Q: What are the two proteins, and how does the starting design sit?

A: The target is an HPt domain-containing protein from Acidobacteriota: MATDPDSGLRGEDPADSRLDLDVMDQLLGLDDGEVGLLEEMLGLYKEDTPGRIEAIGVALAEGDMAEMADVAHAVKGSAGTMGAPKVRAVAALLEGGGRQGKWEAPAGELLERLKAAYGESVAALEAFVAARKAG

The starting design is a 72-residue minibinder: MSRSARRLMIAIKLLFEMLENLEDDAAVEFVKKVLKRLIPKLDPEDREEVSKKYEEKLKKGDEKRKKRKAKQ

Predicted structure:
């Protein structure tokens, strides 16, 4: 099943739309149902991403669209690797806006959506890990 | 080899495939950081061989990405 941007949510739980379940299945399958790899990756994601989001905000305030786009690109890459499609999608919109001047929404609005999506992604990833540790 | 050590090696090998085949430079940088956290967890006797394989996979991946950009 391809990840189609227009496919919407899997099931009715909003948490499902916060995670790419194909990515989660791949990471779990590698670790024989354990979450050790995912926990290591989540740790790094949480270490790096808040500072990158802040840097996007600073670059926007300074009018440095190239820097903003470069940082958004980094967020997009890590979010995609973590299976966080909302974060990846909003970061891609910020990157595209900064590189091409084609804004689907005002940059400040996209930055606020990025912050919210990041918080949701961490909560969903932590819940996913906790559920697997409980058995 | 313990079950935990075997799983770590398997995880590293898949991350090597991602390192070689990912198209997005930012995703590659994230995978490199994950590998830098995981390789030191290997038993010492495995680290040298795995570190050599890391460099090989990164080089192959960098070459593939460079060729892809050159075709644009």
């Amino acid at each position: 099943m391809a990840t189609d941007p227009d496919s919407g949510l899997r099931g009715e739980d909003p948490a499902d739309s916060r995670l790419d379940l194909d990515v989660m299945d791949q990471l779990l399958g590698l670790d024989d149902g354990e979450v050790g790899l995912l926990e290591e990756m989540l740790g790094l994601y949480k270490e790096d991403t808040p500072g990158r989001i802040e840097a996007i905000g600073v670059a926007l305030a300074e009018g440095d669209m190239a820097e903003m786009a470069d940082v958004a690109h980094a967020v997009k890459g890590s979010a995609g690797t973590m299976g966080a499609p909302k974060v990846r999608a909003v970061a891609a919109l910020l990157e595209g806006g900064g590189r091409q001047g084609k804004w689907e929404a005002p940059a400040g609005e996209l930055l606020e959506r990025l912050k919210a999506a990041y918080g949701e992604s961490v909560a969903a990833l932590e819940a996913f890990v906790a559920a697997r540790k409980a058995g | 080899m313990s079950r935990s050590a075997r799983r770590l090696m398997i995880a590293i090998k898949l991350l090597f495939e991602m390192l070689e085949n990912l198209e997005d430079d930012a995703a590659v940088e994230f995978v490199k950081k994950v590998l830098k956290r995981l390789i030191p967890k290997l038993d010492p006797e495995d680290r040298e061989e795995v570190s050599k394989k890391y460099e090989e996979k990164l080089k192959k991946g960098d070459e593939k990405r460079k060729k892809r950009k050159a075709k644009q």

All structures and outcomes here are computed, with no experimental confirmation. On the binder's first helix, R7 pairs with target D32 and E34, while A11 and L14 touch target L37 and L30. On its second, F30 nestles among target M41, L44, Y45, S78, T81 and M82, and K33, R37 and K41 form salt bridges with target D48, E47 and E40.

Q: The first trial makes K41M, D62E and K66A in the binder. Is affinity likely to rise or fall?

A: It is likely to fall, and no reliable pose emerges. Methionine cannot keep K41's salt bridge to target E40, a plausible cause, though the other two mutations, at positions without steady contact, may contribute.

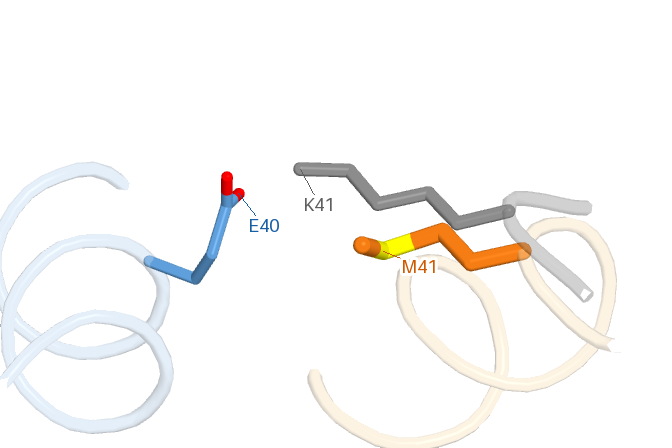
K41M beside target E40, with the old side chain gray, the new one orange and target residues blue. Only one of the repeated predictions is pictured each time, with dashes for its possible hydrogen bonds; the description keeps to bonds found in a majority of the models.

Q: How does L14R compare with the starting design?

A: It is predicted to bind far more tightly and becomes the current lead. Leucine only rested against target L30. Arginine keeps that contact, hydrogen-bonds to the backbone of target G29 and L30, and takes over the D32 salt bridge from binder R7. Its long stem and charged tip seem to suit a greasy spot bordered by acids.

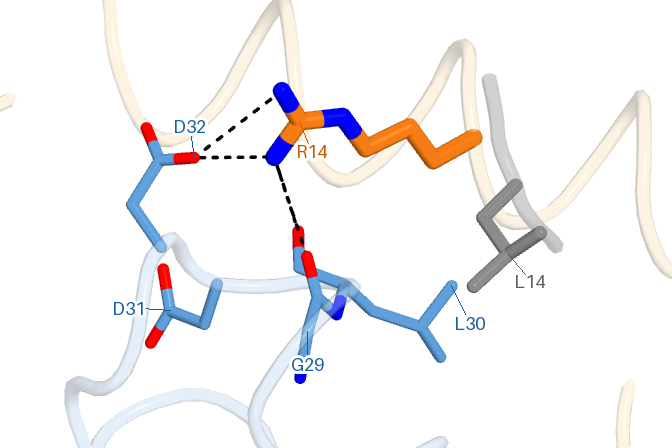
L14R with target G29, L30, D31 and D32.

Q: Are K33A, R37Y and K41W together expected to enhance or reduce affinity?

A: They are expected to reduce it sharply, leaving no dependable pose. The old side chains paired with target D48, E47 and E40, so removing all three positive charges probably leaves that acidic stretch without partners.

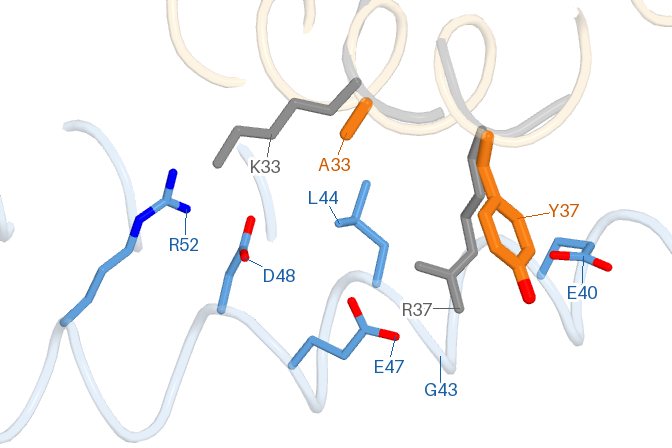
R37Y and K33A, overlaid on the earlier pose, near target E40, L44, E47 and D48.

Q: Which is predicted to bind more strongly, the current lead or a variant with R14L, L22V and E23P?

A: The lead appears much stronger, and the variant's placement is uncertain. Binder R14's polar contacts are removed. Yet the starting design docked with leucine there, so the two loop mutations may also hurt, perhaps by altering the turn between helices.

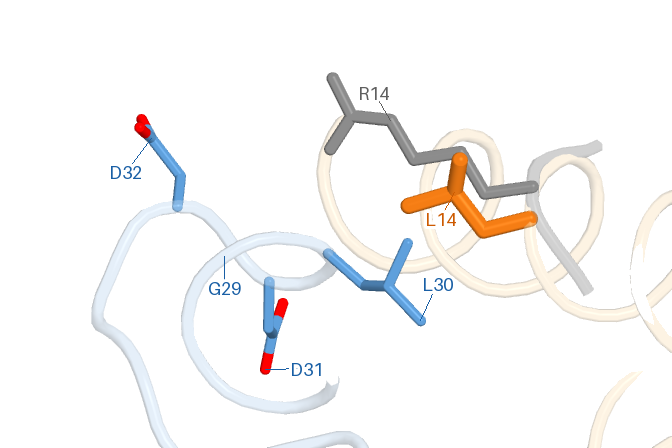
R14L with target G29, L30, D31 and D32.

Q: Is affinity likely to rise or fall with A11L, D24N and K41W?

A: It is likely to fall. Binder L11 meets target L30, D31 and L37 more fully than alanine did, and N24, like the aspartate, only grazes the target. But W41 loses the bridge to target E40, and binder R14 loses its bond to G29. Those losses may outweigh the added packing.

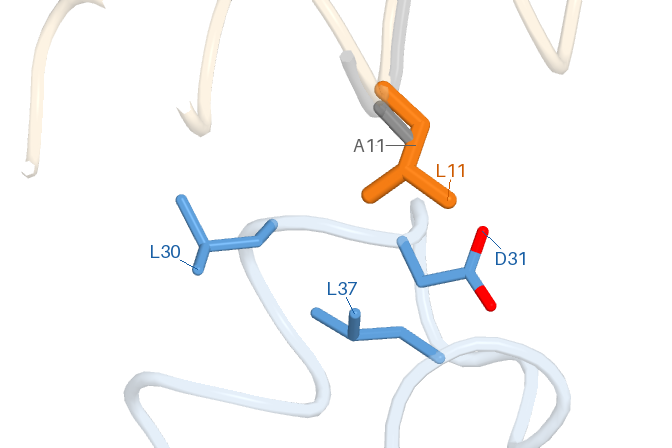
A11L with target L30, D31 and L37.

Q: How does A27R bind compared with the current lead?

A: About equally, by prediction, so it is not kept. Alanine brushed target G77 and T81. Arginine lies against G77 and G80 but approaches target R88, where repulsion may cancel any gain.

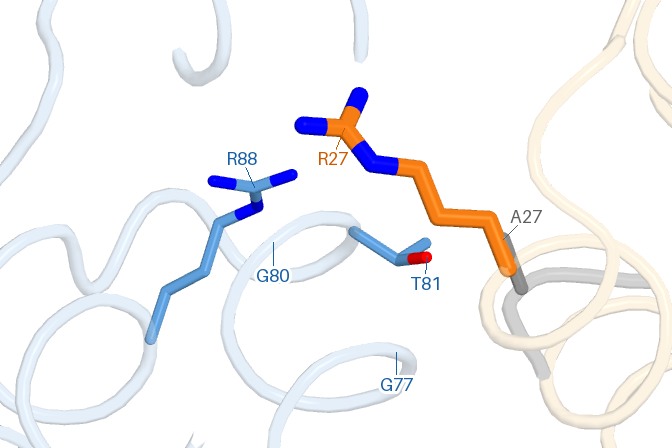
A27R with target G77, G80, T81 and R88.

Q: Are E23L, D43E and K69R expected to enhance or reduce affinity?

A: They are expected to do neither, and the lead stays. None of these binder positions touches the target consistently, before or after.

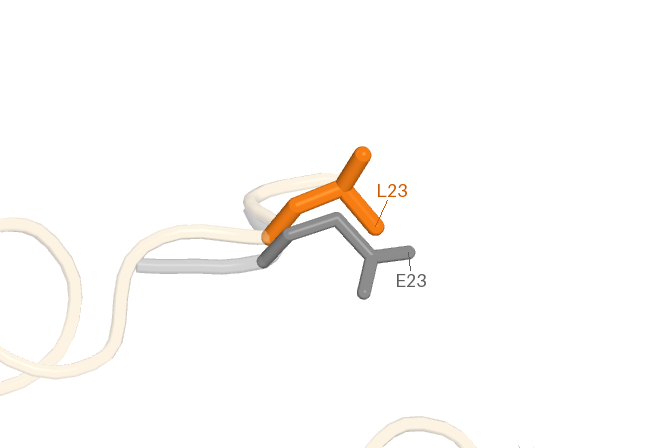
E23L, with no target residue close enough to draw.

Q: Which looks stronger in the predictions, the lead or a variant with A26S, F30L and R37V?

A: The lead, by a wide margin, and the variant finds no convincing pose. Binder A26 touched target H73, F30 filled the hollow by Y45 and M82, and R37 bridged E40 and E47. A smaller anchor and a missing charge could both matter.

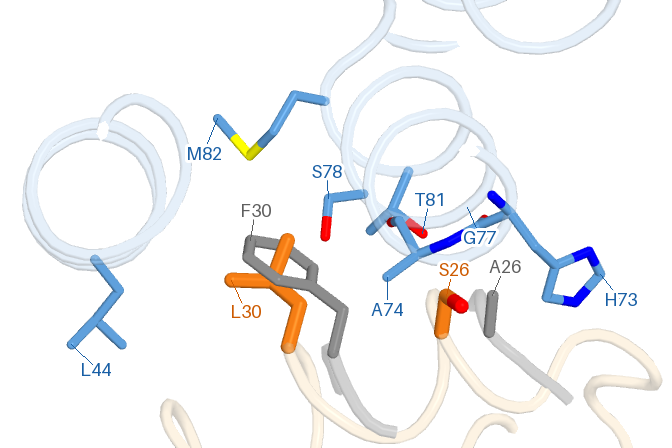
F30L and A26S with target L44, H73, S78, T81 and M82.

Q: Are R7K, K33I and L38I likely to gain or lose affinity?

A: They are likely to lose it. Binder position 7 switches its salt bridge from target D31 to E34, and position 38 shifts from E40 to L37. I33 still touches target L44 but cannot pair with D48, which may cost more than escaping the nearby R52 saves.

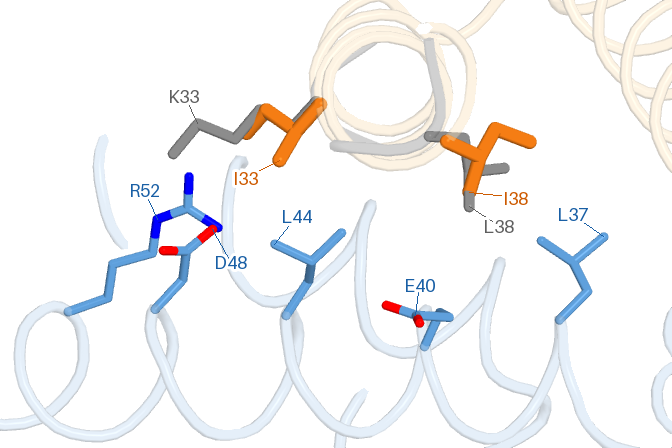
K33I and L38I with target L37, E40, L44, D48 and R52.

Q: How does a variant with R14L, D24E and F30Y compare?

A: It is predicted to bind far more weakly. Binder L14 offers only packing where arginine made polar bonds. Y30 hydrogen-bonds to target M41's backbone but leaves L44, Y45 and M82, suggesting that a hydroxyl fits poorly there. Binder E24 gains a bridge to target R88, while the D25 bond to target H73 and the R37 bridge to E40 disappear.

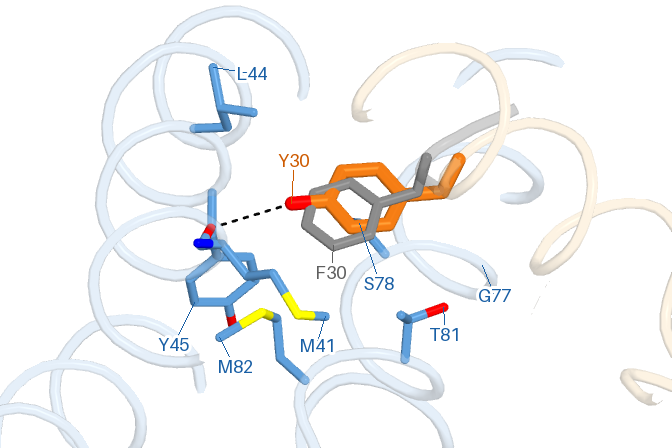
F30Y with target M41, L44, Y45, S78, T81 and M82.

Q: Are R7Q, R14E and A26L expected to enhance or reduce affinity?

A: A large reduction is expected, with no trustworthy pose. The arginines paired with target D31 and D32. Glutamine drops one charge and glutamate reverses the other, probably repelling those acids. Leucine may also crowd target H73.

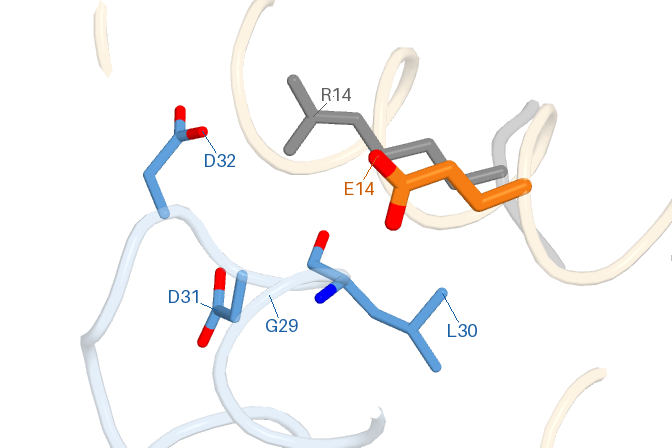
R14E, overlaid on the earlier pose, near target G29, L30, D31 and D32.

Q: Which is predicted to be stronger, the lead or a variant with R7F, D25N and F30R?

A: They look equivalent, so the lead stays, but the variant docks differently. Binder F7 trades the acids for target V23, Q26, L27 and L30, N25 loses target H73, and R30 leaves the hollow to pair with E47. The tie therefore says little about arginine fitting the original site.

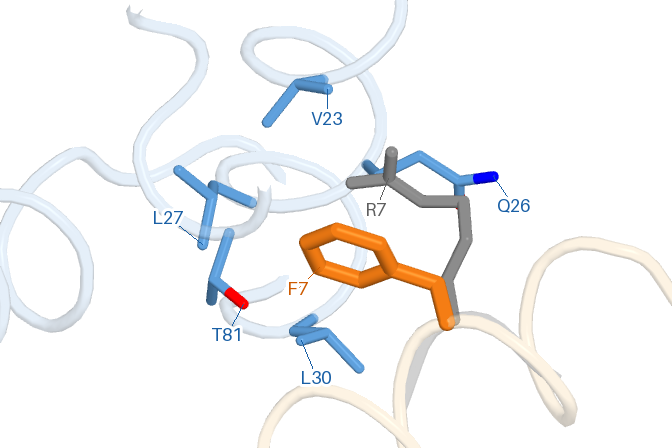
R7F, with the old binder overlaid on the new pose, near target V23, Q26, L27 and L30.

Q: Is affinity likely to rise or fall with F30L, R37M and L38M?

A: It is likely to fall steeply, and the pose becomes unreliable. Again the binder gives up its aromatic anchor and R37's bridges to target E40 and E47 together. L38, which lay against E40, changes too, so the blame cannot be divided.

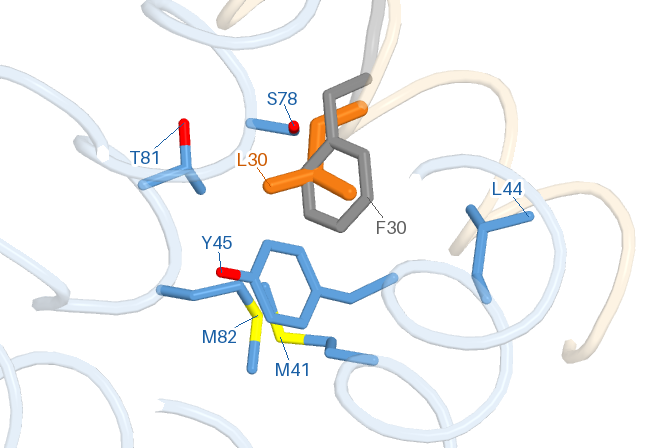
F30L, overlaid on the earlier pose, among target M41, L44, Y45 and M82.

Q: How does M9K compare with the current lead?

A: It is predicted to bind much the same and is not kept. Neither side chain has a lasting contact with the target.

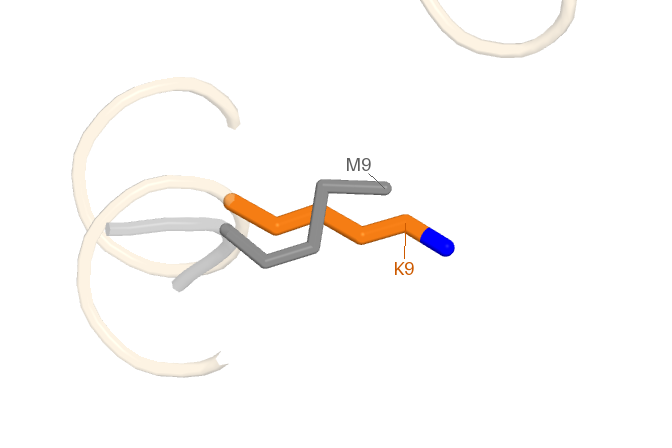
M9K, with no target residue near enough to show.

Q: Are R7M, V34L and L38F expected to enhance or reduce affinity?

A: They are expected to reduce it greatly. Binder L34 adds contact with target L44, and F38 with L37, but M7 cannot bridge D31. Binder R14 also loses its D32 bridge and its bond to L30's backbone. The extra bulk may displace the first helix.

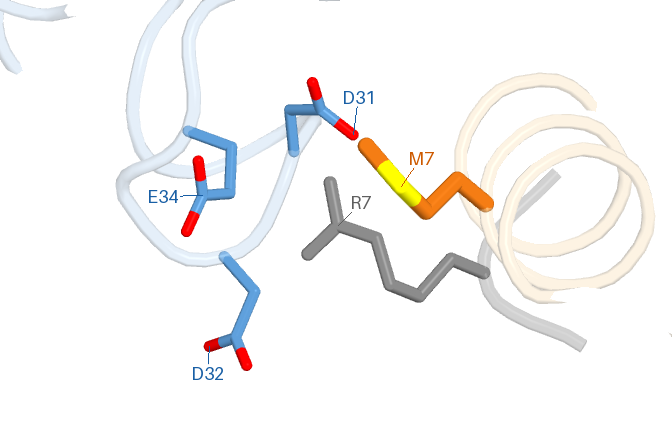
R7M with target D31, D32 and E34.

Q: Which is predicted to be stronger, the lead or a variant with A11T, R14G and L15T?

A: The variant appears stronger and becomes the current lead. Where alanine barely reached, binder T11 hydrogen-bonds to target D31 and rests against L37, which T15 also still touches. G14 gives up arginine's bonds, but binder I10 now meets target D31 and D32, and binder E17 meets L30. Smaller side chains may let the helix settle closer, though no mutation is tested alone.

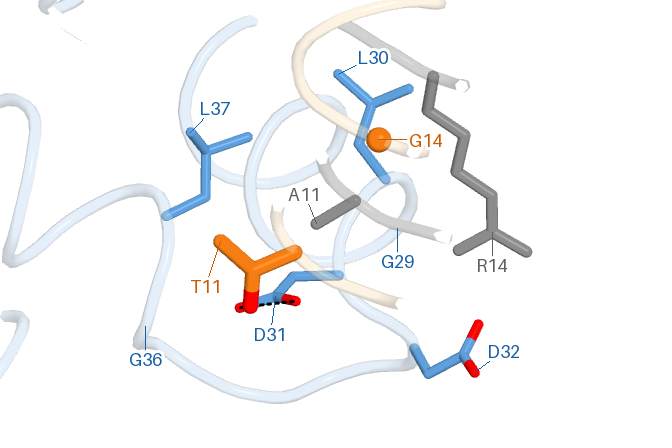
A11T and R14G with target G29, L30, D31, D32 and L37.

Q: Are G14R, F16I and M18F likely to gain or lose affinity?

A: They are likely to gain it, making this the current lead. Binder R14 again lies on target L30 and bridges D32. F18 keeps methionine's contacts with target L27 and L30, exchanging M41 and T81 for Q26. Position 16 stays out of contact, and binder I10 and T15 lose theirs. The restored charge and the aromatic ring plausibly share the gain.

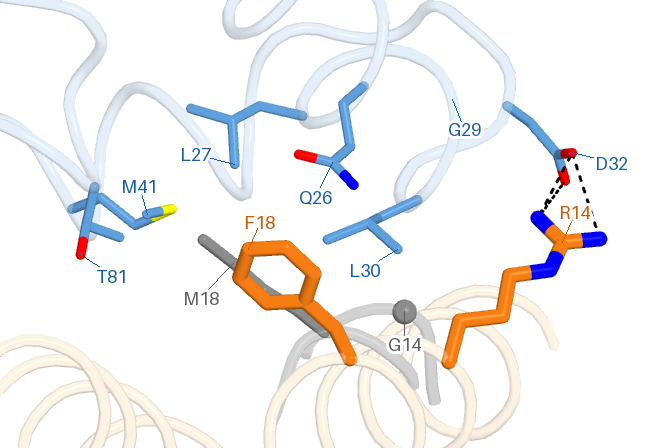
M18F and G14R with target Q26, L27, L30, D32, M41 and T81.

Q: Which design is best overall?

A: That last one, which carries A11T, L14R, L15T, F16I and M18F. It has a confidently modelled interface and is predicted to bind far better than the start: MSRSARRLMITIKRTIEFLENLEDDAAVEFVKKVLKRLIPKLDPEDREEVSKKYEEKLKKGDEKRKKRKAKQ

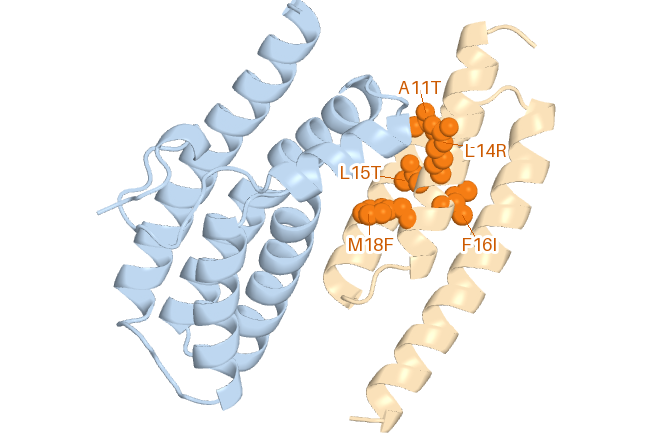
The final complex, with the target pale blue, the binder pale orange and side chains that differ from the start as orange spheres.

Q: What does this target want from a binder?

A: On the binder's first helix, the predictions favor a small hydrogen-bonding side chain at 11 for target D31, and a hydrophobic one such as F18 against L27 and L30. Arginine at 14, reaching target D32, is the only mutation that helps on its own, although glycine works alongside T11 and T15.

On the second helix, they favor phenylalanine at 30 in the hydrophobic hollow, and positive charges at 33, 37 and 41 facing target D48, E47 and E40. Binder D25 and A26 meet target H73, while V34 and L38 supply packing.

They disfavor trading salt bridges for bulk, placing an acid at 14, or replacing F30 with leucine or tyrosine. These warnings all come from combined mutations, so each residue's share remains uncertain.